A minibinder against carbonic anhydrase from Oceanobacillus arenosus

A phenylalanine stands out at this site on the carbonic anhydrase of Oceanobacillus arenosus, offering a large aromatic ring in a loop beside a proline and a histidine. The binder is a helical protein of 63 residues. All structures and binding effects described here are computed, and none is measured.

Target sequence: MEINEMKKMLFVIGTNPEMEQLIKKEIKHIDPKNIIILQRFHPEILHPFDDLMKDILISVYLEGVQEIYVAEDDIEYTNNIYSSLSQNKELQQKIKAFDSTEITKSSENDISEWLIGKSLDNKIESNTKIIREHPLMPSEVVVNKLYPDKKNSKLLLNRDI

Starting binder sequence: SSSSSEESRELLEIVQRMVRQIENLEEAADFLRRMIPLFKGYDPELVEQLEELLAELEARARQ

Computed backbone of the complex, before any changes:
Amino acid sequence: MEINEMKKMLFVIGTNPEMEQLIKKEIKHIDPKNIIILQRFHPEILHPFDDLMKDILISVYLEGVQEIYVAEDDIEYTNNIYSSLSQNKELQQKIKAFDSTEITKSSENDISEWLIGKSLDNKIESNTKIIREHPLMPSEVVVNKLYPDKKNSKLLLNRDI
Amino acid sequence: SSSSSEESRELLEIVQRMVRQIENLEEAADFLRRMIPLFKGYDPELVEQLEELLAELEARARQ
């Protein structure tokens, strides 16, 4: 992976430990003042008004981010998060109790969708597109997608082709 | 379903509100032209509604 150590960088990443370790390895010699990390269990930008997109824009305008790196969590890892939450008995019991009081007014899926996020056909490449093409994103900001090379324990950059 | 339709309506209302705050009609249309593609992977039904809004703005800008 090729990183410009002199520029302010933003990493938009999930929680997959394999990806997190690769990123930490790549940036460990870079001045921490030049690095911002936005980490989410669900790092998908659902639409241009998403709270994550807002934080990205704030990082650009307030903190002077010049390069953005978007890391992809694979589908298996993402599904494991959902599966783990679905198997948590205390959480599921509370969701059921909440729905039975009619507080949600519609269906039990509303609470689950709020916590877990909506299932999307979008890929991490859609995050890159939304960020890069956002009307409020300065054209000077470079947006890169990161891919893990698990066989060589390293990160690959911009595989758009 | 009703949950998906309600979310689309809320996002449409947000976009409409932002567009109304832009005084110049051609700038409002330009903003909407750039915004619409960003919804295509998320909500195609919303995209159709936003394209109708864009057509209305373009017609008004020609007047």
């Amino acid at each position: 992976m090729e990183i410009n150590e002199m520029k302010k960088m933003l990493f938009v990443i999930g929680t997959n430990p394999e990806m997190e370790q690769l990123i930490k390895k790549e940036i460990k010699h870079i001045d921490p003042k030049n690095i911002i990390i936005l980490q989410r269990f669900h790092p998908e930008i659902l639409h241009p008004f998403d709270d994550l997109m807002k934080d990205i824009l704030i990082s650009v305008y307030l903190e002077g981010v010049q390069e953005i790196y978007v890391a992809e969590d694979d589908i298996e890892y993402t599904n494991n998060i959902y599966s783990s939450l679905s198997q948590n008995k205390e959480l599921q019991q509370k969701i059921k109790a909440f729905d039975s009081t009619e507080i949600t007014k519609s269906s039990e899926n509303d609470i689950s969708e709020w916590l877990i996020g909506k299932s999307l056909d979008n890929k991490i490449e859609s995050n890159t597109k939304i960020i890069r093409e956002h009307p409020l994103m300065p054209s000077e900001v470079v947006v890169n997608k990161l891919y893990p090379d698990k066989k060589n324990s390293k990160l690959l950059l911009n595989r758009d082709i | 379903s009703s949950s998906s339709s309600e979310e689309s309506r809320e996002l449409l209302e947000i976009v409409q509100r932002m567009v109304r705050q832009i005084e110049n009609l051609e700038e409002a249309a330009d903003f909407l032209r750039r915004m619409i593609p960003l919804f295509k992977g998320y909500d195609p039904e919303l995209v159709e509604q936003l394209e109708e809004l864009l057509a209305e703005l373009e017609a008004r800008a020609r007047q």

That phenylalanine is F49, and the binder's first helix meets it with L11, I14, V15 and M18. From the second helix, M35, L38, F39 and Y42 cover the target's L46 to F49 stretch, while F31, R34 and M35 rest against target P135. Binder E7 forms a salt bridge with target K118. Each candidate changes the binder and is compared with the parent sequence, the best design up to that point.

R34K+F39L is predicted to be harmless, though no improvement, and is not kept. In the second helix, K34 only grazes target P135, and L39 holds target P48 but gives up H47 and F49. The contacts do not explain why this thinner interface does about as well.

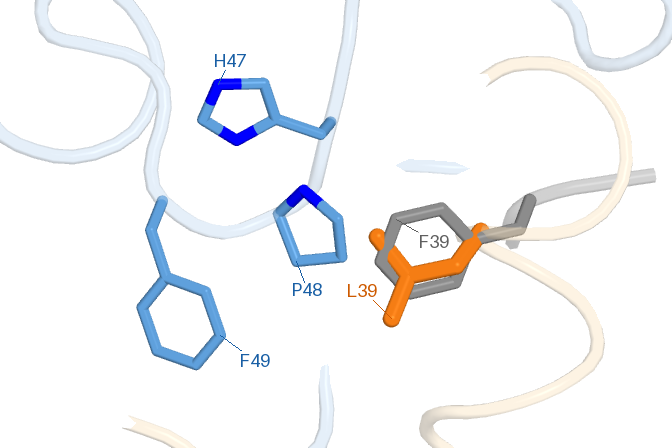
F39L beside target H47, P48 and F49, with the old side chain gray, the new one orange and target residues blue. Here and below, any dashes link polar atoms that lie close in one sampled model; some don't hold up in repeat predictions, and the text doesn't count them.

R34Y+F39L is less likely to bind, by the model, which cannot place it reliably on the target. It differs from the previous candidate only at position 34, so in this background a rigid tyrosine seems to suit the area around target P135 less well than a flexible, positive lysine.

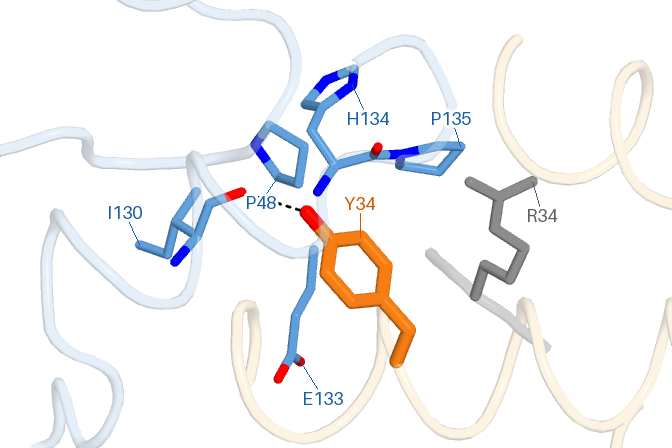
R34Y near target E133, H134 and P135.

L11H+L38R is a predicted loss, and its binding position is uncertain. In the parent sequence, L11 lies against target H47 and F49, and L38 against P48 and E133. Both replacements bring polar groups into close packing, which may cost more than arginine could gain from the nearby glutamate.

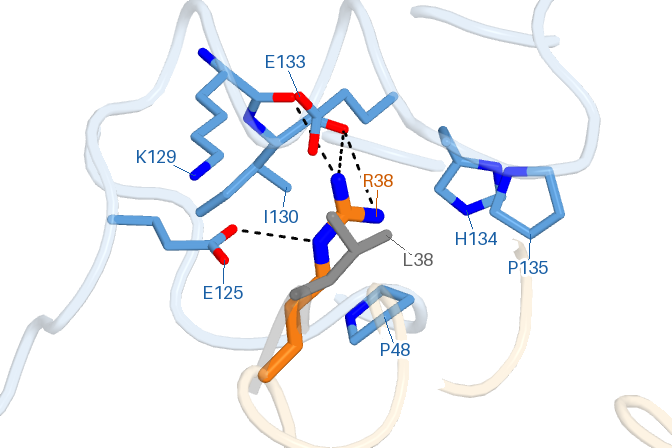
L38R among target P48, K129, I130 and E133.

L11F+G41D is inferior by the score, with no dependable model of the complex. Phenylalanine may be too bulky where leucine meets target H47 and F49. Alternatively, aspartate may be unwelcome at binder position 41, where the second helix just brushes target N122.

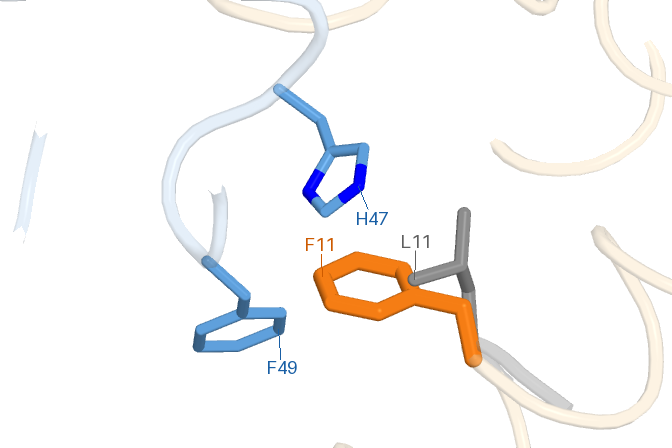
L11F by target H47 and F49, with the variant laid onto the earlier design's pose.

L11G+F39H is predicted to be harmful and yields no trustworthy placement. Both original side chains press on target H47 and F49. Glycine removes one and tends to loosen a helix, while histidine makes the other smaller and more polar, so either could be responsible.

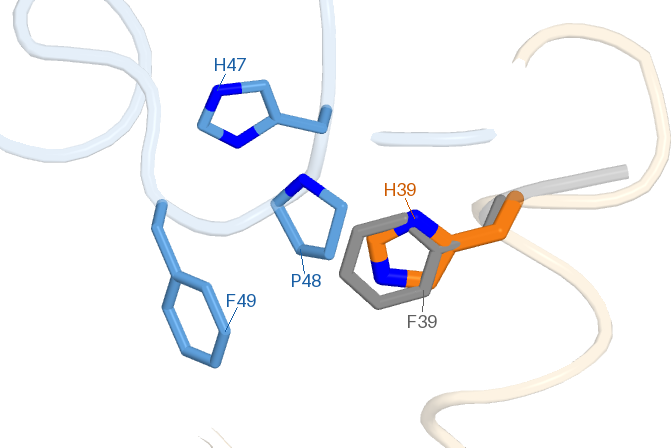
F39H by target H47, P48 and F49, with the variant superimposed on the earlier design's pose.

V15A+A29I is a predicted gain and becomes the parent sequence. A15 still touches target F49, while position 29, in the second helix, has no lasting target contact before or after. Alanine favors a helix more than valine does, and isoleucine might improve the binder's own packing, but their effects cannot be separated.

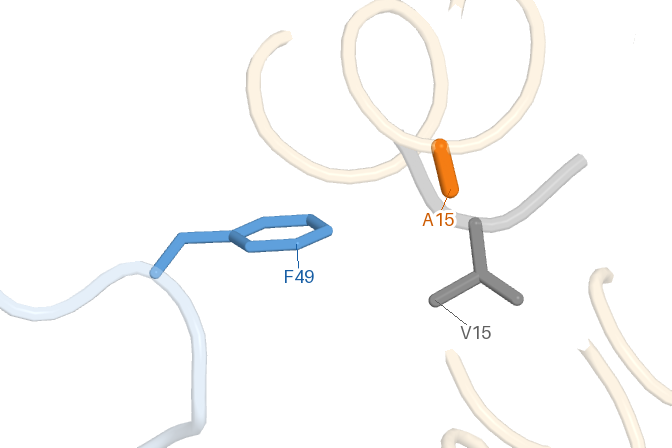
V15A next to target F49.

S2Q+E7T is far less likely to bind, by the model, and its position on the target is unresolved. In the parent sequence, target K118 has a hydrogen bond to the backbone of binder S2 and a salt bridge with E7. Threonine cannot supply that negative charge, a plausible cause, although the change in the N-terminal loop may contribute.

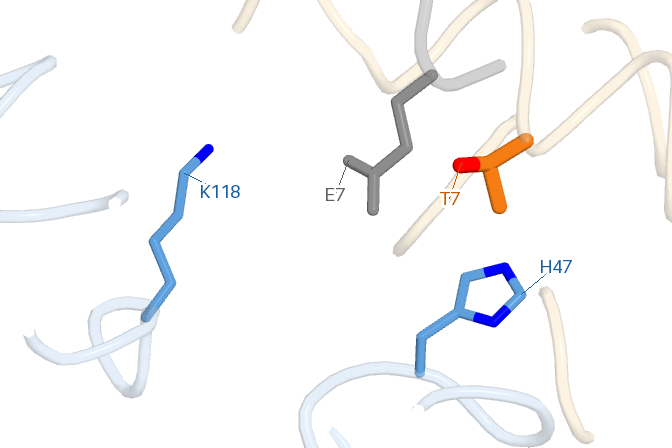
E7T near target H47 and K118.

R34S+G41H is a large predicted loss, leaving no credible arrangement of the complex. Binder R34 lies along target P135 and hydrogen bonds to the backbone of H134, and serine is probably too short to do the same. Histidine also adds bulk where glycine skims target N122 and I124.

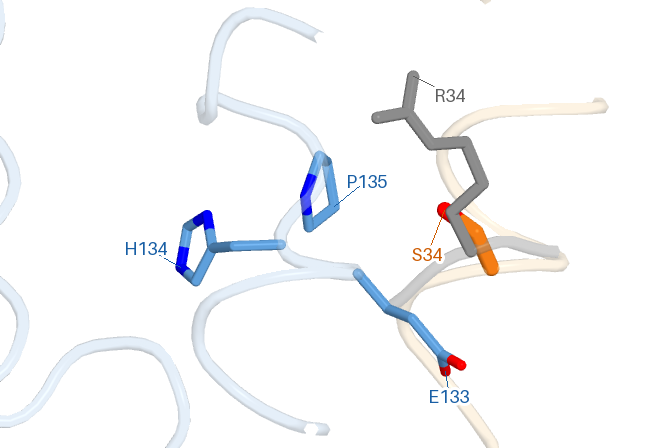
R34S beside target E133, H134 and P135.

I14Q+L25I is superior by the score and is carried forward. Q14 keeps the contact that isoleucine made with target F49, so this position can accept a polar side chain, perhaps using its methylene groups against the ring. Position 25, in the second helix, makes no regular target contact with either residue. The contacts leave the gain unexplained.

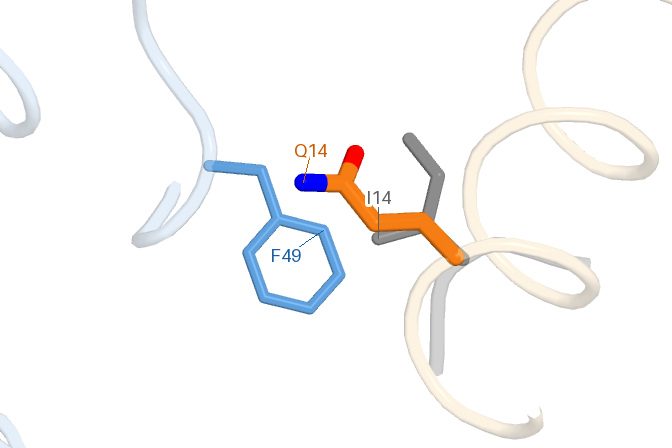
I14Q next to target F49.

E23P+M35L is predicted to be helpful, and both changes join the parent sequence. L35 sits against target P48, F49 and P135, just as methionine did, and its less flexible side chain may suit this nonpolar pocket. P23 has no steady target contact but could stiffen the loop between the first two helices. Neither change is tried alone.

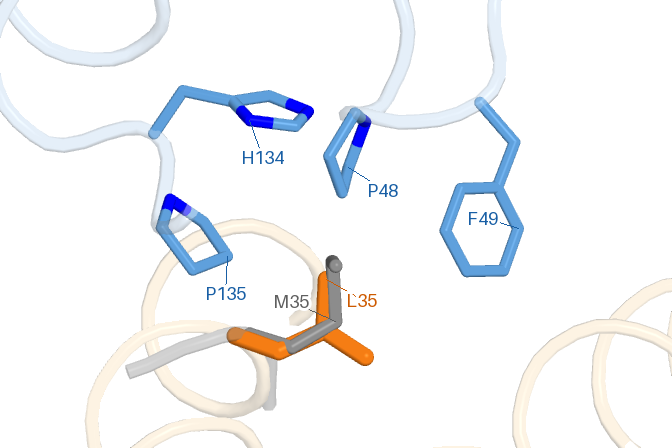
M35L among target P48, F49, H134 and P135.

F39M+V47A is inferior by the score. M39 retains target P48 and F49 but loses H47, possibly because a flexible chain covers this loop less well than a flat ring. Binder position 47, in the third helix, does not regularly touch the target, but shrinking it could disturb the fold.

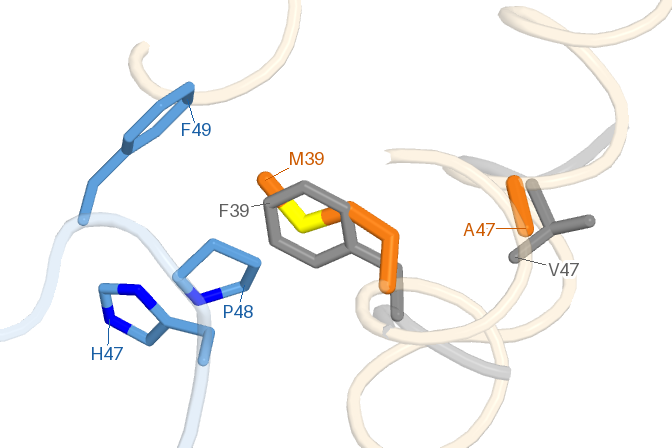
F39M and V47A, with target H47, P48 and F49.

S2P+L53M makes no appreciable predicted difference, so the parent sequence stays. S2 now only skims target K118, whereas P2 forms a backbone hydrogen bond to it and leans on L120. Position 53, in the third helix, has no lasting target contact either way. The added contacts bring no net benefit.

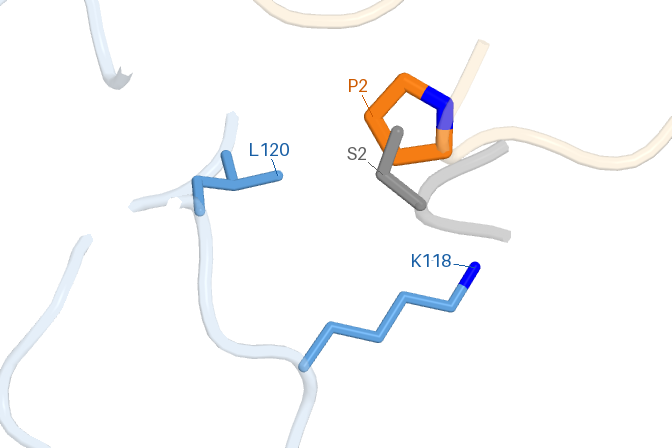
S2P near target K118 and L120.

F31W+G41S is less likely to bind, by the model. S41 gains contact with target K123 and hydrogen bonds to E125 and the I124 backbone, and binder Y42 adds a hydrogen bond to target K118. W31, however, keeps target P135 while losing L136. The larger ring may fit poorly, or the new polar bonds may not repay the cost of displacing water.

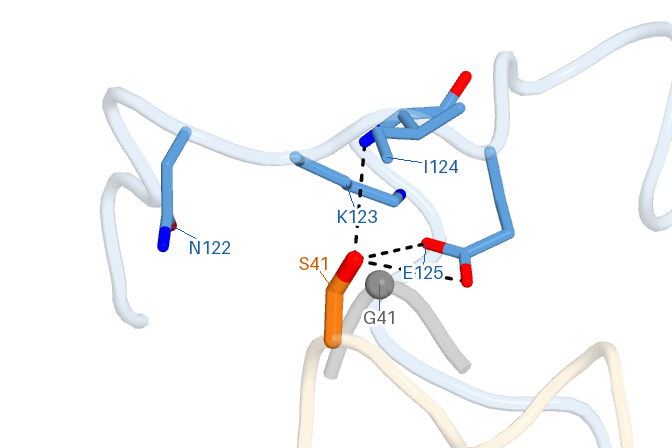
G41S beside target N122, K123, I124 and E125.

S2P+F39M is predicted to be harmful. Here P2 merely brushes target D110 in place of K118, M39 keeps H47, P48 and F49, and binder R34 gains a hydrogen bond to the target's P135 backbone. These contacts offer no clear explanation. Since S2P was tolerated with another partner and both F39M candidates lose, methionine is the likelier cause.

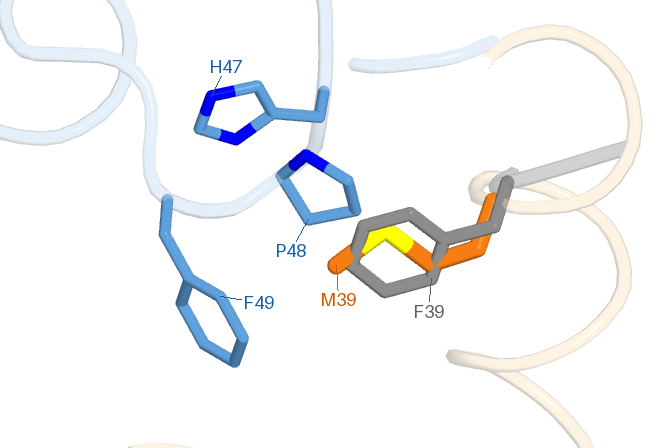
F39M against target H47, P48 and F49.

Q21A+E52A is neutral by the score and is not adopted. These positions, in the first and third helices, have no consistent target contact before or after, so trimming their polar side chains plausibly leaves the interface alone.

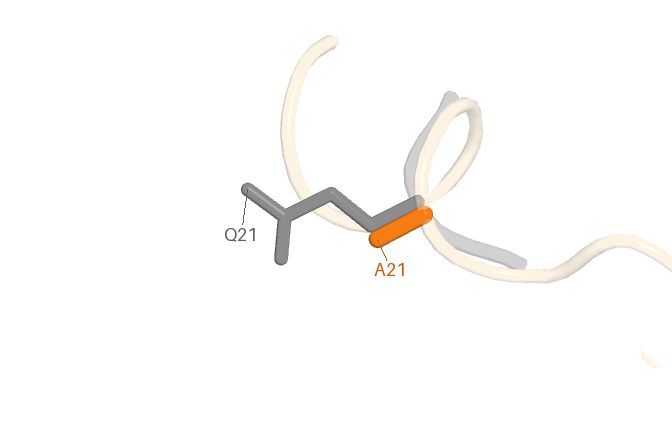
Q21A, with no target residue close enough to be drawn.

A15R+Y42M is far inferior by the score, and the model finds no convincing placement. Arginine puts a long, charged side chain where alanine sits against target F49, and methionine removes the ring that covers target L46 and H47. Crowding, lost packing or both could be at work.

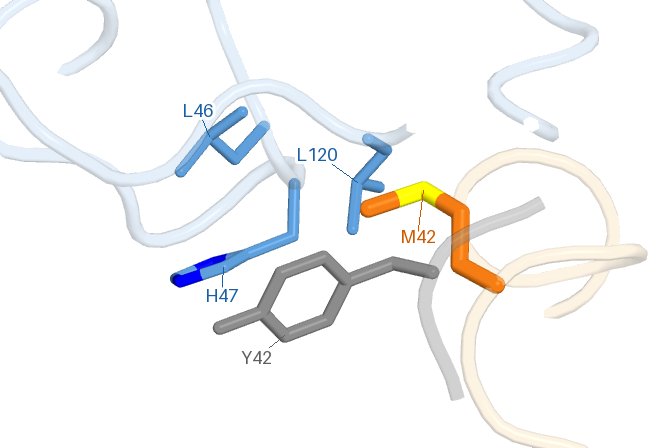
Y42M near target L46, H47 and L120, with the variant overlaid on the earlier design's pose.

S1Q+F39L is a predicted loss. Q1 only grazes target K118 and L120, giving up the backbone hydrogen bond from S1 to K118. L39 again touches just target P48, and binder A15 loses target F49 too. Weaker coverage of F49 may matter, but F39L was tolerated alongside R34K in the starting design, so its cost seems to depend on context.

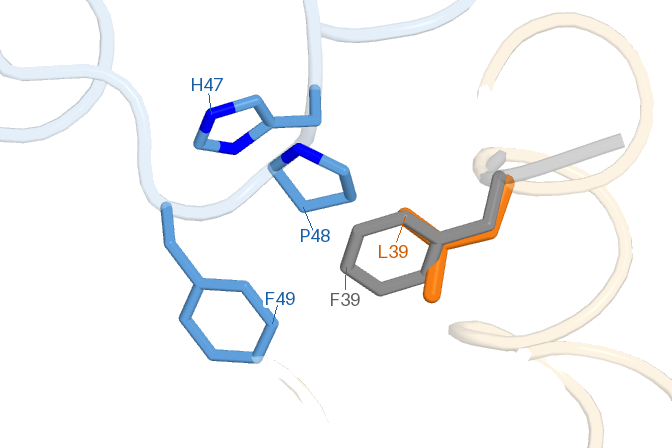
F39L next to target H47, P48 and F49.

R34Y+F39V is much less likely to bind, by the model, with no reliable picture of the complex. Tyrosine replaces the arginine that reaches the target's H134 backbone and P135, and valine is probably too short to span H47, P48 and F49. Both target loops may lose support at once.

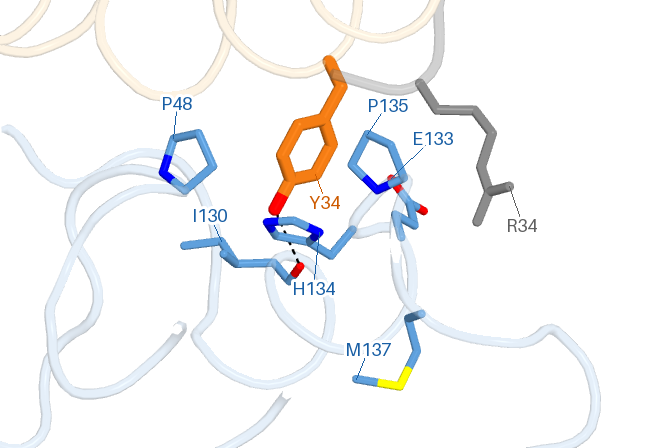
R34Y near target E133, H134, P135 and M137.

The best design overall carries I14Q+V15A+E23P+L25I+A29I+M35L. It is far superior to the start by the score, and its interface is predicted with confidence.

Final binder sequence: SSSSSEESRELLEQAQRMVRQIPNIEEAIDFLRRLIPLFKGYDPELVEQLEELLAELEARARQ

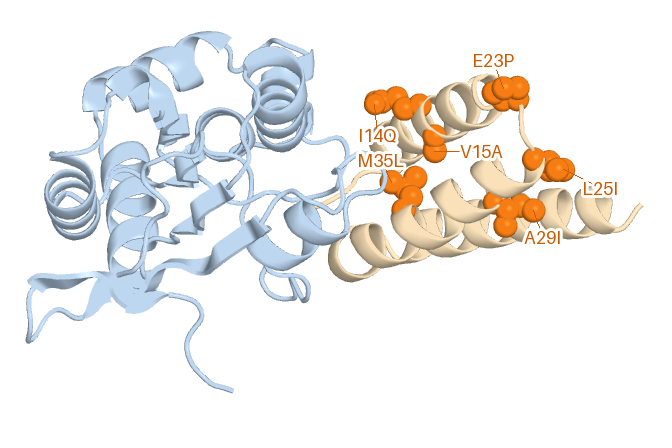
The whole final complex, with the target pale blue, the binder pale orange and side chains that differ from the start as orange spheres.

For this target, the predictions favor a largely nonpolar surface around F49 and the prolines P48 and P135. Binder L11, Q14, A15 and M18 surround target F49, with leucine preferred at 11, a small side chain suiting 15 and glutamine accepted at 14. On the second helix, L35 bridges the two target loops, L38 covers target P48 and E133, and the rings of F31, F39 and Y42 meet P135 and L136, H47 to F49, and L46 and H47, respectively. Position 34 appears to suit a long, positive side chain, with arginine reaching the target's H134 backbone. Near target K118, the predictions favor keeping binder S1 and the acidic E7.

They argue against charges at binder positions 15 and 38, replacing the rings at 31, 39 and 42, tyrosine or serine at 34, and adding a side chain to G41. Because the changes come in pairs, these preferences are inferences. Each predicted gain combines an interface change that preserves its contacts with a change away from the target, while added hydrogen bonds do not reliably help.